# A nanobody against a bacterial DUF7673 protein

The target is a bacterial DUF7673 domain-containing protein, possibly a single domain of it, and the binder is a 123-residue nanobody. Every structure and binding outcome here is computed, and nothing has been measured.

Target sequence: MEDRVRFALEKLLNVAHGDTGQSRRVGNFLLAWWNAGVHGGFDLTDLADLDREICEDIITIFTFIAREETLSYPNAYKPEIIQIIRRWRPHVEID

Starting design: EVQLVESGGGLVKPGGSLRLSCAASGFTISNYDMAWFRQAPGKEREFVSAIQVDALILYARSVKGRFTISRDNAKNSLYLQMNSLRAEDTAVYYCAAHGKSRGGGRFDYKRYWGQGTLVTVSS

Modelled complex:
Amino acid sequence: MEDRVRFALEKLLNVAHGDTGQSRRVGNFLLAWWNAGVHGGFDLTDLADLDREICEDIITIFTFIAREETLSYPNAYKPEIIQIIRRWRPHVEID
Amino acid sequence: EVQLVESGGGLVKPGGSLRLSCAASGFTISNYDMAWFRQAPGKEREFVSAIQVDALILYARSVKGRFTISRDNAKNSLYLQMNSLRAEDTAVYYCAAHGKSRGGGRFDYKRYWGQGTLVTVSS
């Protein structure tokens, strides 16, 4: 994962750990990437409710996903993803 | 090709137990995130439990402590042990696989479903 993509991902992770409506929407994006089957998809109209900088970071991640020959997951950030699950999917219990 | 075949559903009284099985063919389940979902009449399909490739296990809050997901890689099968069953557990239960495969260097990201097995919890 190149530095530009990694920096965008780290910024999005930081937003998703917040407690705002934008935090929730970014959490939905990251969890859709992680496992949409379990956690749900990402509503594209939510981009209208996100700051421009956040949208640019999401575009960076979309571009990375779309251009990879194989689908890459943010496995190095699994601990952060688990905390996002706990925060934004409270009806899902992690064993 | 890829098939998921659920079995073990049936009629059980409240407080009873059932064990669901899902036999997979056409892929190796240890390379996939595996899950159980359920759908009650007139309701949307809802998440029950998952076991991810890295062995992370997830449960819906409504079933945690009563249901146990497991897999047997040698039999290429997924299981759901359901204890302390309640009327609200009545549903068709589906096995699902989420993951990717490569065919000739192509990116393949698919979600597969079984046909379902009916669980009825009634007095």
């Amino acid at each position: 994962m190149e530095d530009r993509v990694r920096f965008a991902l780290e910024k999005l992770l930081n937003v998703a750990h917040g407690d705002t409506g934008q935090s929730r929407r970014v959490g939905n994006f990251l969890l859709a990437w992680w496992n949409a089957g379990v956690h749900g998809g990402f509503d594209l109209t939510d981009l209208a409710d996100l700051d421009r900088e956040i949208c640019e970071d999401i575009i960076t991640i979309f571009t990375f996903i779309a251009r990879e020959e194989t689908l890459s997951y943010p496995n190095a950030y699994k601990p952060e993803i688990i905390q996002i699950i706990r925060r934004w999917r409270p009806h899902v219990e992690i064993d | 090709e890829v098939q998921l075949v659920e079995s073990g559903g049936g009629l059980v009284k409240p407080g009873g137990s059932l064990r669901l099985s899902c036999a997979a063919s056409g892929f190796t389940i240890s390379n996939y995130d595996m899950a159980w979902f359920r759908q009650a009449p007139g309701k949307e399909r809802e998440f029950v439990s998952a076991i991810q490739v890295d062995a992370l296990i997830l449960y819906a809050r409504s079933v945690k402590g009563r249901f146990t997901i497991s897999r047997d890689n040698a039999k290429n099968s997924l299981y759901l042990q359901m204890n302390s069953l309640r009327a609200e557990d009545t549903a068709v239960y589906y096995c699902a696989a989420h993951g990717k495969s490569r065919g000739g260097g192509r990116f393949d990201y698919k979600r597969y479903w079984g046909q379902g097995t009916l669980v009825t919890v009634s007095s």

Residues are numbered sequentially, without an antibody scheme, and belong to the binder unless assigned to the target.

In the starting model, CDR2 and the adjoining framework lie along the target's C-terminal tail. Ile57, Tyr59 and Arg61 form backbone-to-backbone hydrogen bonds with target Asp95, Glu93 and His91, respectively. Arg61 and Lys64 add salt bridges to the tail's acids, while Phe47, Leu56 and Leu58 cover target Val92 and Ile94. Elsewhere, Asp54 pairs with target Lys78, Asp33 hydrogen-bonds to target Asn35, and CDR3 rests against the target loop from Glu69 to Tyr73. Each variant is made from and compared with the reference, the best design so far.

1. Changing Asp33 to Tyr and Arg111 to Leu yields a binder predicted to be looser. In the reference, Asp33 of CDR1 hydrogen-bonds to target Asn35, and Arg111 of CDR3 lies against target Gly37. The variant gives up both charges and cannot be placed reliably on the target, so neither change can be singled out. Both are dropped.

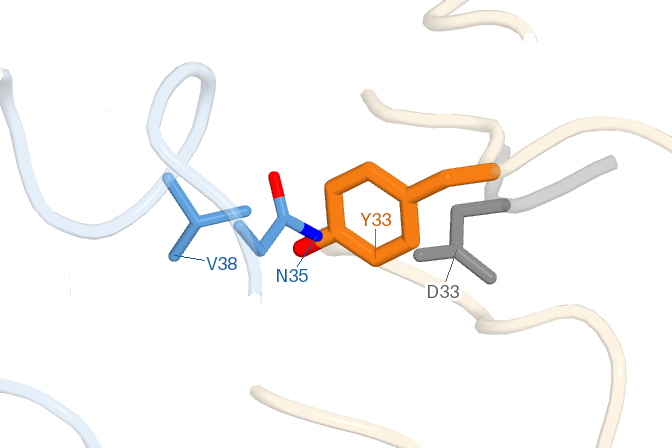
Asp33 to Tyr near target Asn35 and Val38, with the old side chain in gray, the new one in orange and target residues in blue. Only one of the repeated predictions is pictured each time, with dashes for its possible hydrogen bonds; some don't hold up in repeat predictions, and the text doesn't count them.

2. Ile57 to Arg is a predicted gain for binding. This CDR2 position keeps its backbone hydrogen bond to target Asp95 but no longer nestles against that residue. Elsewhere, Gln52 gains a hydrogen bond to target Lys78, Phe37 and His98 meet target Val38 and Asn35, and a few other contacts lapse. A positive charge may suit the acidic tail, although Arg57 forms no salt bridge. This variant becomes the reference.

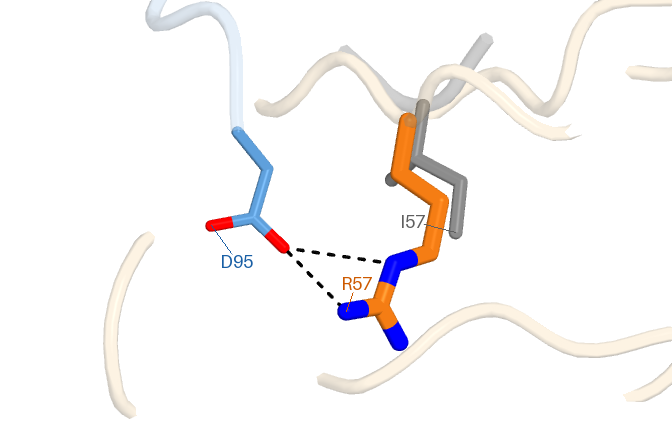
Ile57 to Arg beside target Asp95.

3. For Lys110 to Tyr, the computed call on binding is strongly unfavorable. Lys110, in CDR3, has no persistent contact with the target, and the variant finds no dependable binding mode. The contacts do not explain the loss, and lysine stays.

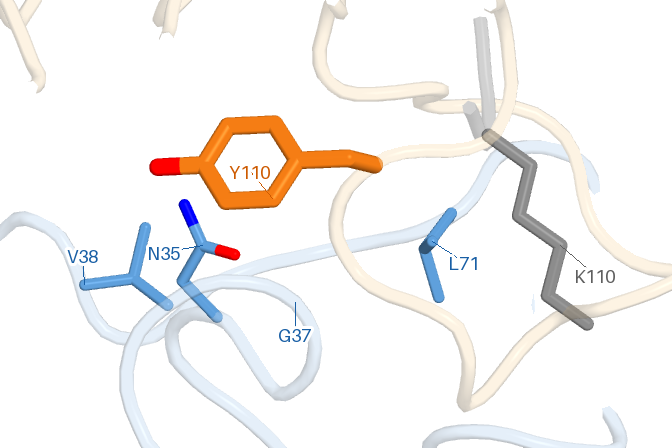
Lys110 to Tyr, overlaid on the reference pose, with target Asn35, Gly37, Val38 and Leu71.

4. With Arg57 to Ile and Arg106 to Ser, the binder is predicted to underperform the reference by a wide margin. Ile57 regains its fit against target Asp95, but serine loses the hydrogen bonds that Arg106 of CDR3 makes to the backbone of target Ala66 and Glu68. Undoing the earlier gain probably explains part of the loss, and serine's short reach may add to it. Both arginines stay.

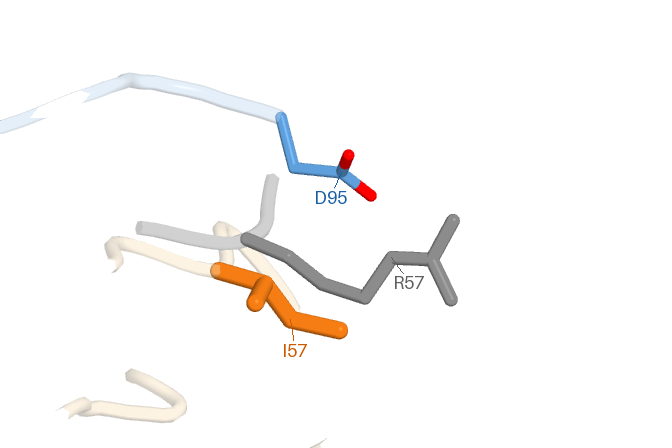
Arg57 to Ile beside target Asp95.

5. All told, the variant with Asp54 to Glu, Gly99 to Asn and Arg106 to Tyr is expected to bind far more weakly. The original residues supply the salt bridge to target Lys78, a backbone hydrogen bond to target Tyr73, and the bonds to target Ala66 and Glu68. Glutamate keeps the charge but adds length, asparagine restricts the backbone, and tyrosine lacks arginine's multiple donors. With no trustworthy pose, these effects cannot be separated, and none of the changes is kept.

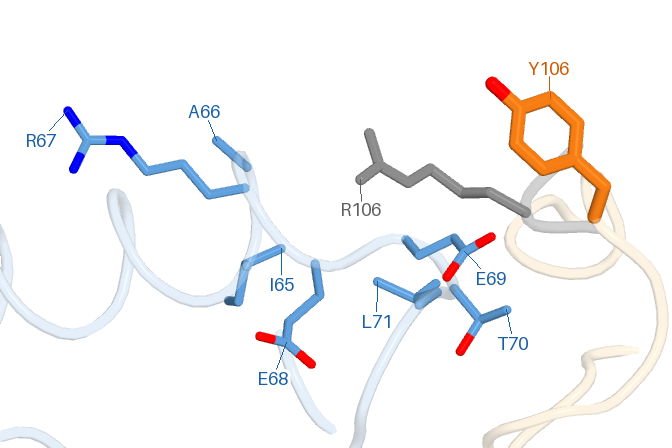
Arg106 to Tyr, overlaid on the reference pose, with target Ile65 through Leu71.

6. His98 to Asn yields a much looser binder in the prediction. In CDR3, His98 lies against target Asn35 and Tyr73 and hydrogen-bonds to the latter, whereas the variant has no well-defined placement. Asparagine can still form hydrogen bonds, which suggests that the ring's size and flat surface matter here. The reference stands.

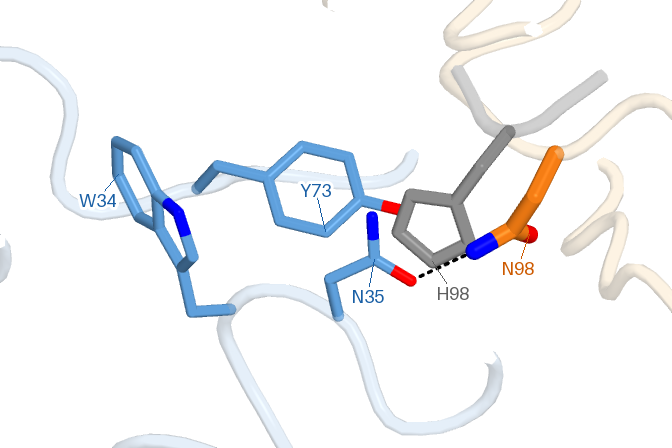
His98 to Asn among target Trp34, Asn35 and Tyr73.

7. Combining Leu58 to Val, Arg106 to Leu and Arg111 to Asp is a large predicted loss for binding. The changes shorten the side chain covering target Val92, remove the donors to target Ala66 and Glu68, and reverse a charge that grazes target Ala36 and Gly37. Any of these could contribute, but the modelled complex is too uncertain to show new contacts. All are discarded.

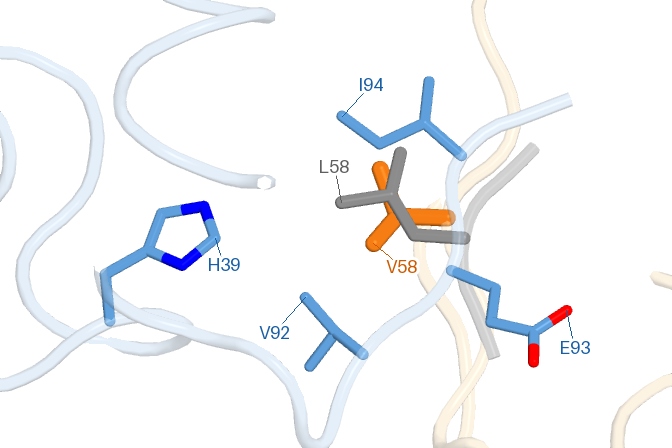
Leu58 to Val with target His39, Val92, Glu93 and Ile94.

8. Evaluated together, Asp33 to Leu, Arg57 to Thr and Gly99 to Pro are predicted to be highly unfavorable. In the reference, Asp33 only brushes target Asn35, while Arg57 and Gly99 bond through their backbones to target Asp95 and Tyr73. Proline might distort CDR3, and leucine may suit its polar neighbor poorly, but no reliable pose is available to test either idea. The reference is unchanged.

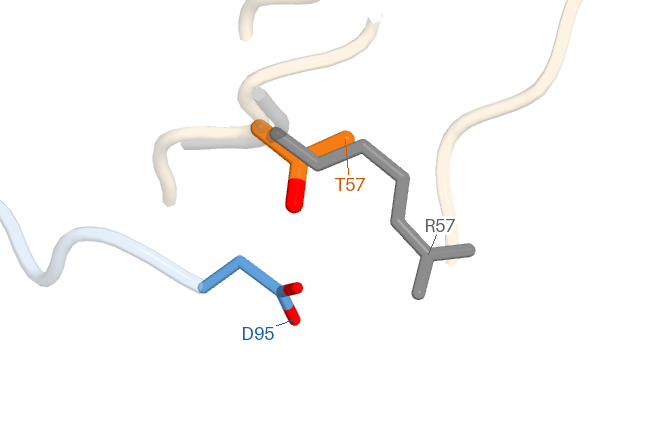
Arg57 to Thr beside target Asp95.

9. With His98 to Leu, the modelled binder underperforms the reference. Leucine touches target Gly37 in place of Asn35 and Tyr73, and its side chain cannot hydrogen-bond. Asp33 and Arg102 gain bonds to target Asn35 and Trp34, but Phe37 loses its contacts and Gln52 releases target Lys78. An aliphatic side chain appears to be an incomplete substitute for the ring, and histidine stays.

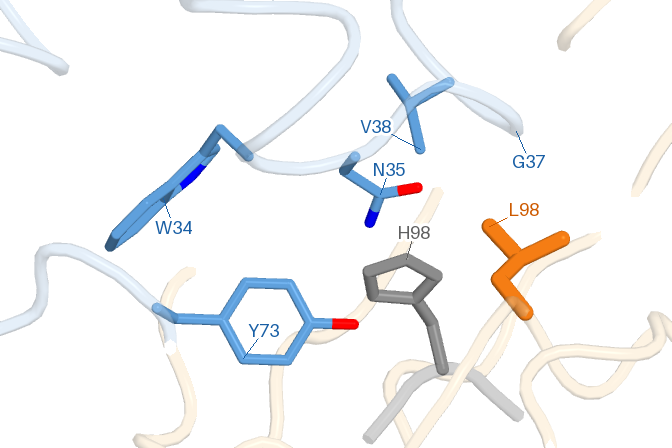
His98 to Leu with target Asn35, Gly37, Val38 and Tyr73.

10. Overall, the variant with Asp54 to Tyr and Lys100 to Arg is predicted to bind much more weakly. Asp54 pairs with target Lys78, while Lys100 lies along target Trp34 and Tyr73 and hydrogen-bonds to target Trp34 and Asn75. The variant cannot be positioned with confidence. Losing the salt bridge is the likelier cause, since arginine preserves lysine's charge, but neither change is isolated here and neither is kept.

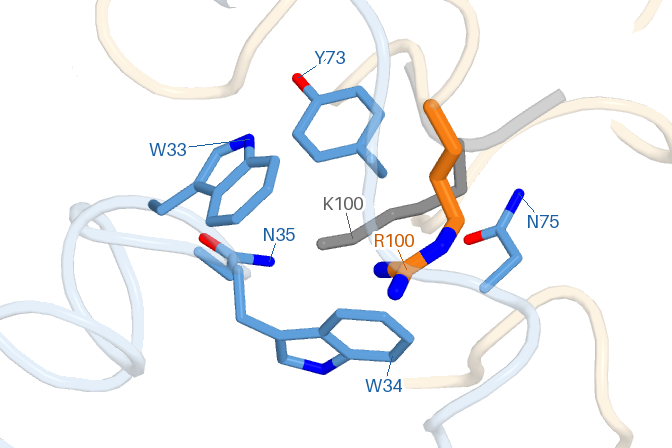
Lys100 to Arg, overlaid on the reference pose, with target Trp34, Tyr73 and Asn75.

11. Leu56 to Met yields a binder computed to be looser. Leu56, in CDR2, sits against target Ile82 and Ile94, and methionine keeps both while also reaching target Lys78. However, Phe37 leaves target Val38 and His98 loses its bond to target Tyr73. The branched, less flexible leucine may fit this hydrophobic patch better, and it is retained.

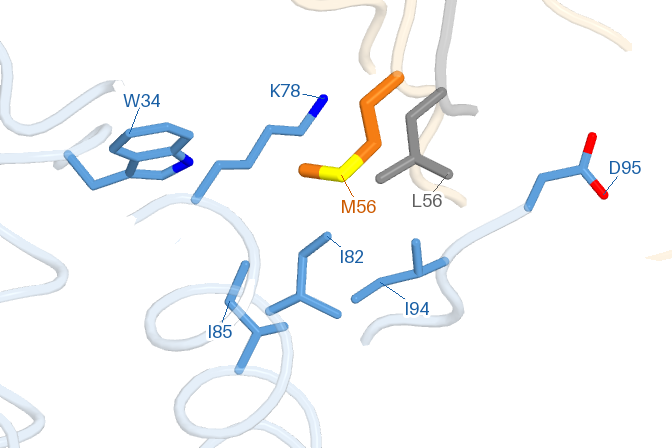
Leu56 to Met with target Lys78, Ile82, Ile85 and Ile94.

12. The combination of Arg57 to Ile, His98 to Asn and Lys100 to Arg is a loss for predicted binding. Ile57 again leans on target Asp95, while Asn98 merely skims target Asn35 and gives up target Tyr73. Arg100 keeps the bond to target Trp34 and the contact with target Tyr73. Earlier single changes favor Arg57 over isoleucine and His98 over asparagine, so those positions probably account for the result. The reference holds.

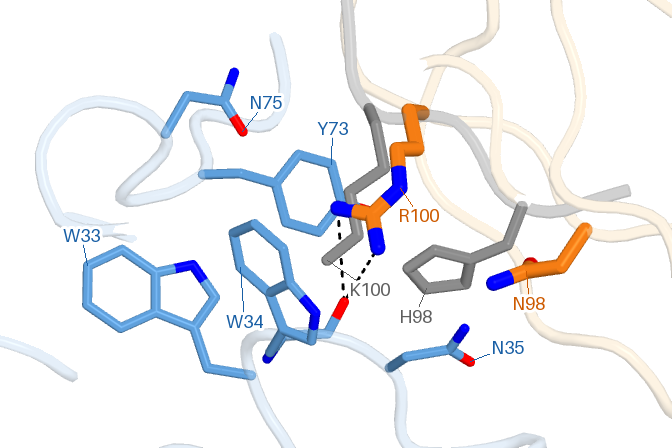
Lys100 to Arg and His98 to Asn with target Trp34, Asn35, Tyr73 and Asn75.

13. For His98 to Phe, Gly99 to Arg and Lys100 to Arg, the computed call is favorable. Phe98 settles against target Gly37 and Val38, a nonpolar surface that suits a phenyl ring and that Phe37 now vacates. Arg99 loses glycine's backbone bond and only grazes target Leu71 and Tyr73, while Arg100 still engages target Trp34 and Tyr73. Asp33 and Arg102 gain hydrogen bonds to target Asn35 and Glu68. No single change can be credited, and all three enter the new reference.

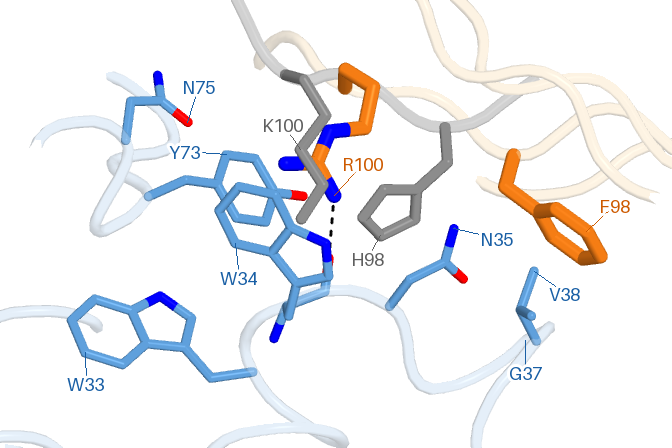
Lys100 to Arg and His98 to Phe with target Trp34, Gly37, Val38 and Tyr73.

14. With Arg100 to Lys, the binder is predicted to perform like the reference. Both side chains hydrogen-bond to the backbone of target Trp34 and lie against target Tyr73, so either long, basic residue seems to serve. The preceding gain therefore probably arises at position 98, 99 or both. Arg100 stays.

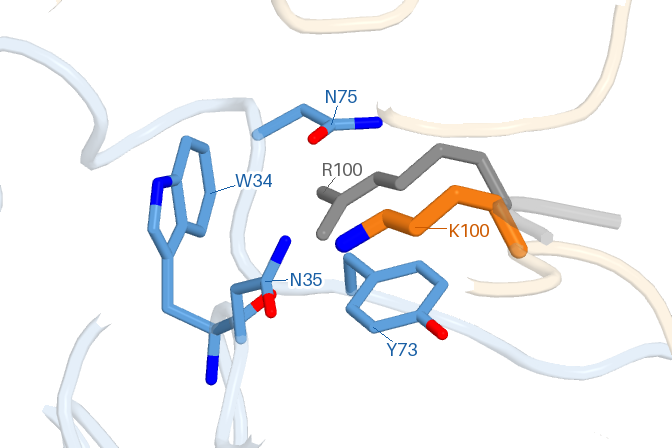
Arg100 to Lys with target Trp34, Asn35, Tyr73 and Asn75.

15. On balance, the variant with Arg99 to Gly and Arg100 to Asn is expected to bind more weakly. Position 99 makes only glancing contact in either form. Asn100 still meets target Tyr73 but loses the bond to target Trp34, plausibly because it is too short. Arg102 also loses its bonds to the backbone of target Glu68 and Glu69. Either change may be responsible, and both are dropped.

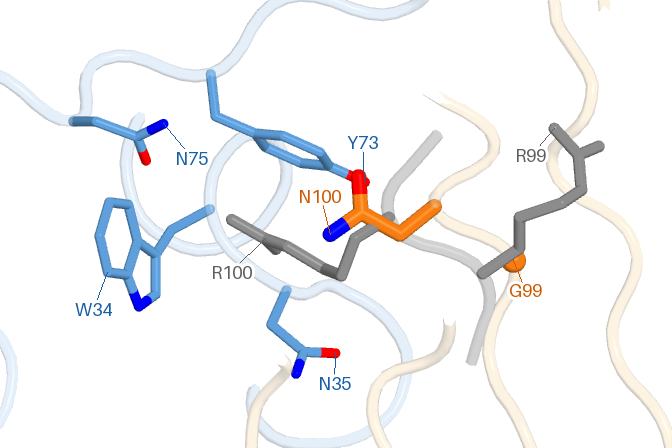
Arg100 to Asn and Arg99 to Gly with target Trp34, Asn35, Tyr73 and Asn75.

16. Changing Tyr59 to Pro and Asp108 to Gly yields a binder predicted to be tighter. Pro59 keeps the backbone bond to target Glu93 and now fits against that residue as well as target Asp95. Nearby, Lys64 gains a salt bridge to target Glu93. Position 108 has no lasting target contact before or after. Proline may stiffen the segment that pairs with the tail, and glycine may relax CDR3, but their shares are unknown. Both are kept.

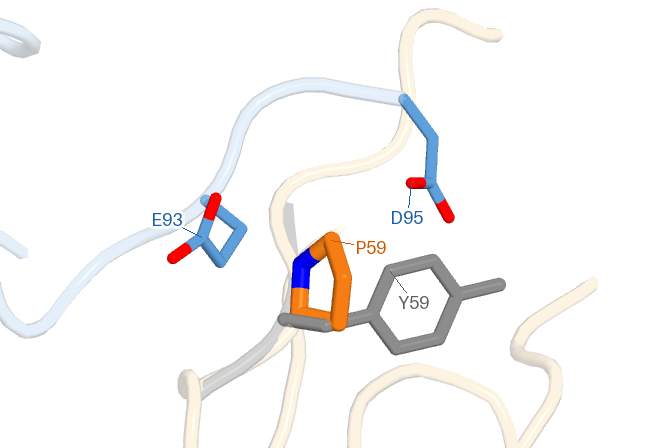
Tyr59 to Pro with target Glu93 and Asp95.

Variant 16 is the best design overall, carrying Ile57 to Arg, Tyr59 to Pro, His98 to Phe, Gly99 to Arg, Lys100 to Arg and Asp108 to Gly. It is predicted to bind far better than the starting design, with moderate confidence in the modelled interface.

Final design: EVQLVESGGGLVKPGGSLRLSCAASGFTISNYDMAWFRQAPGKEREFVSAIQVDALRLPARSVKGRFTISRDNAKNSLYLQMNSLRAEDTAVYYCAAFRRSRGGGRFGYKRYWGQGTLVTVSS

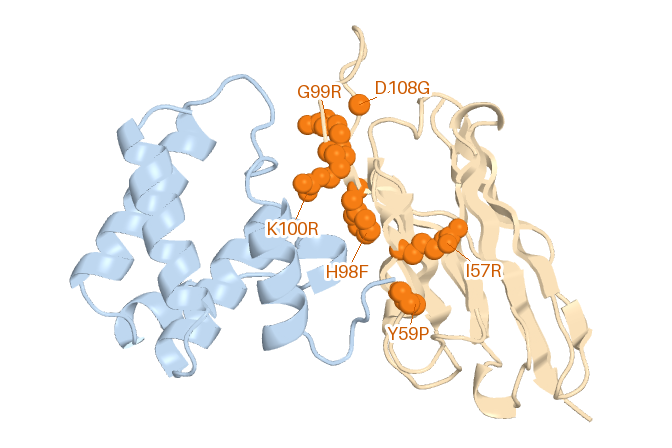
The final complex, with the target in pale blue, the binder in pale orange and side chains that differ from the start as orange spheres.

The predictions favor a binder that pairs its backbone with the target's acidic tail through positions 57, 59 and 61, with basic side chains at 57, 61 and 64. Proline fits at 59. Leucines at 56 and 58, together with Phe47, cover the hydrophobic surface of target Val38, Ile82, Val92 and Ile94. Gln52 and Asp54 hold target Lys78, and Asp33 bonds to target Asn35. In CDR3, the favored designs have an aromatic ring at 98 and a long, basic residue at 100 that reaches the backbone of target Trp34. The best also sets Arg99 against target Leu71.

The predictions disfavor asparagine or leucine at 98, methionine at 56 and tyrosine at 110, even though Lys110 has no stable target contact. Variants that replace Asp33, Asp54, Arg106 or Arg111 also fare worse, but that evidence is weaker because each comes with other changes.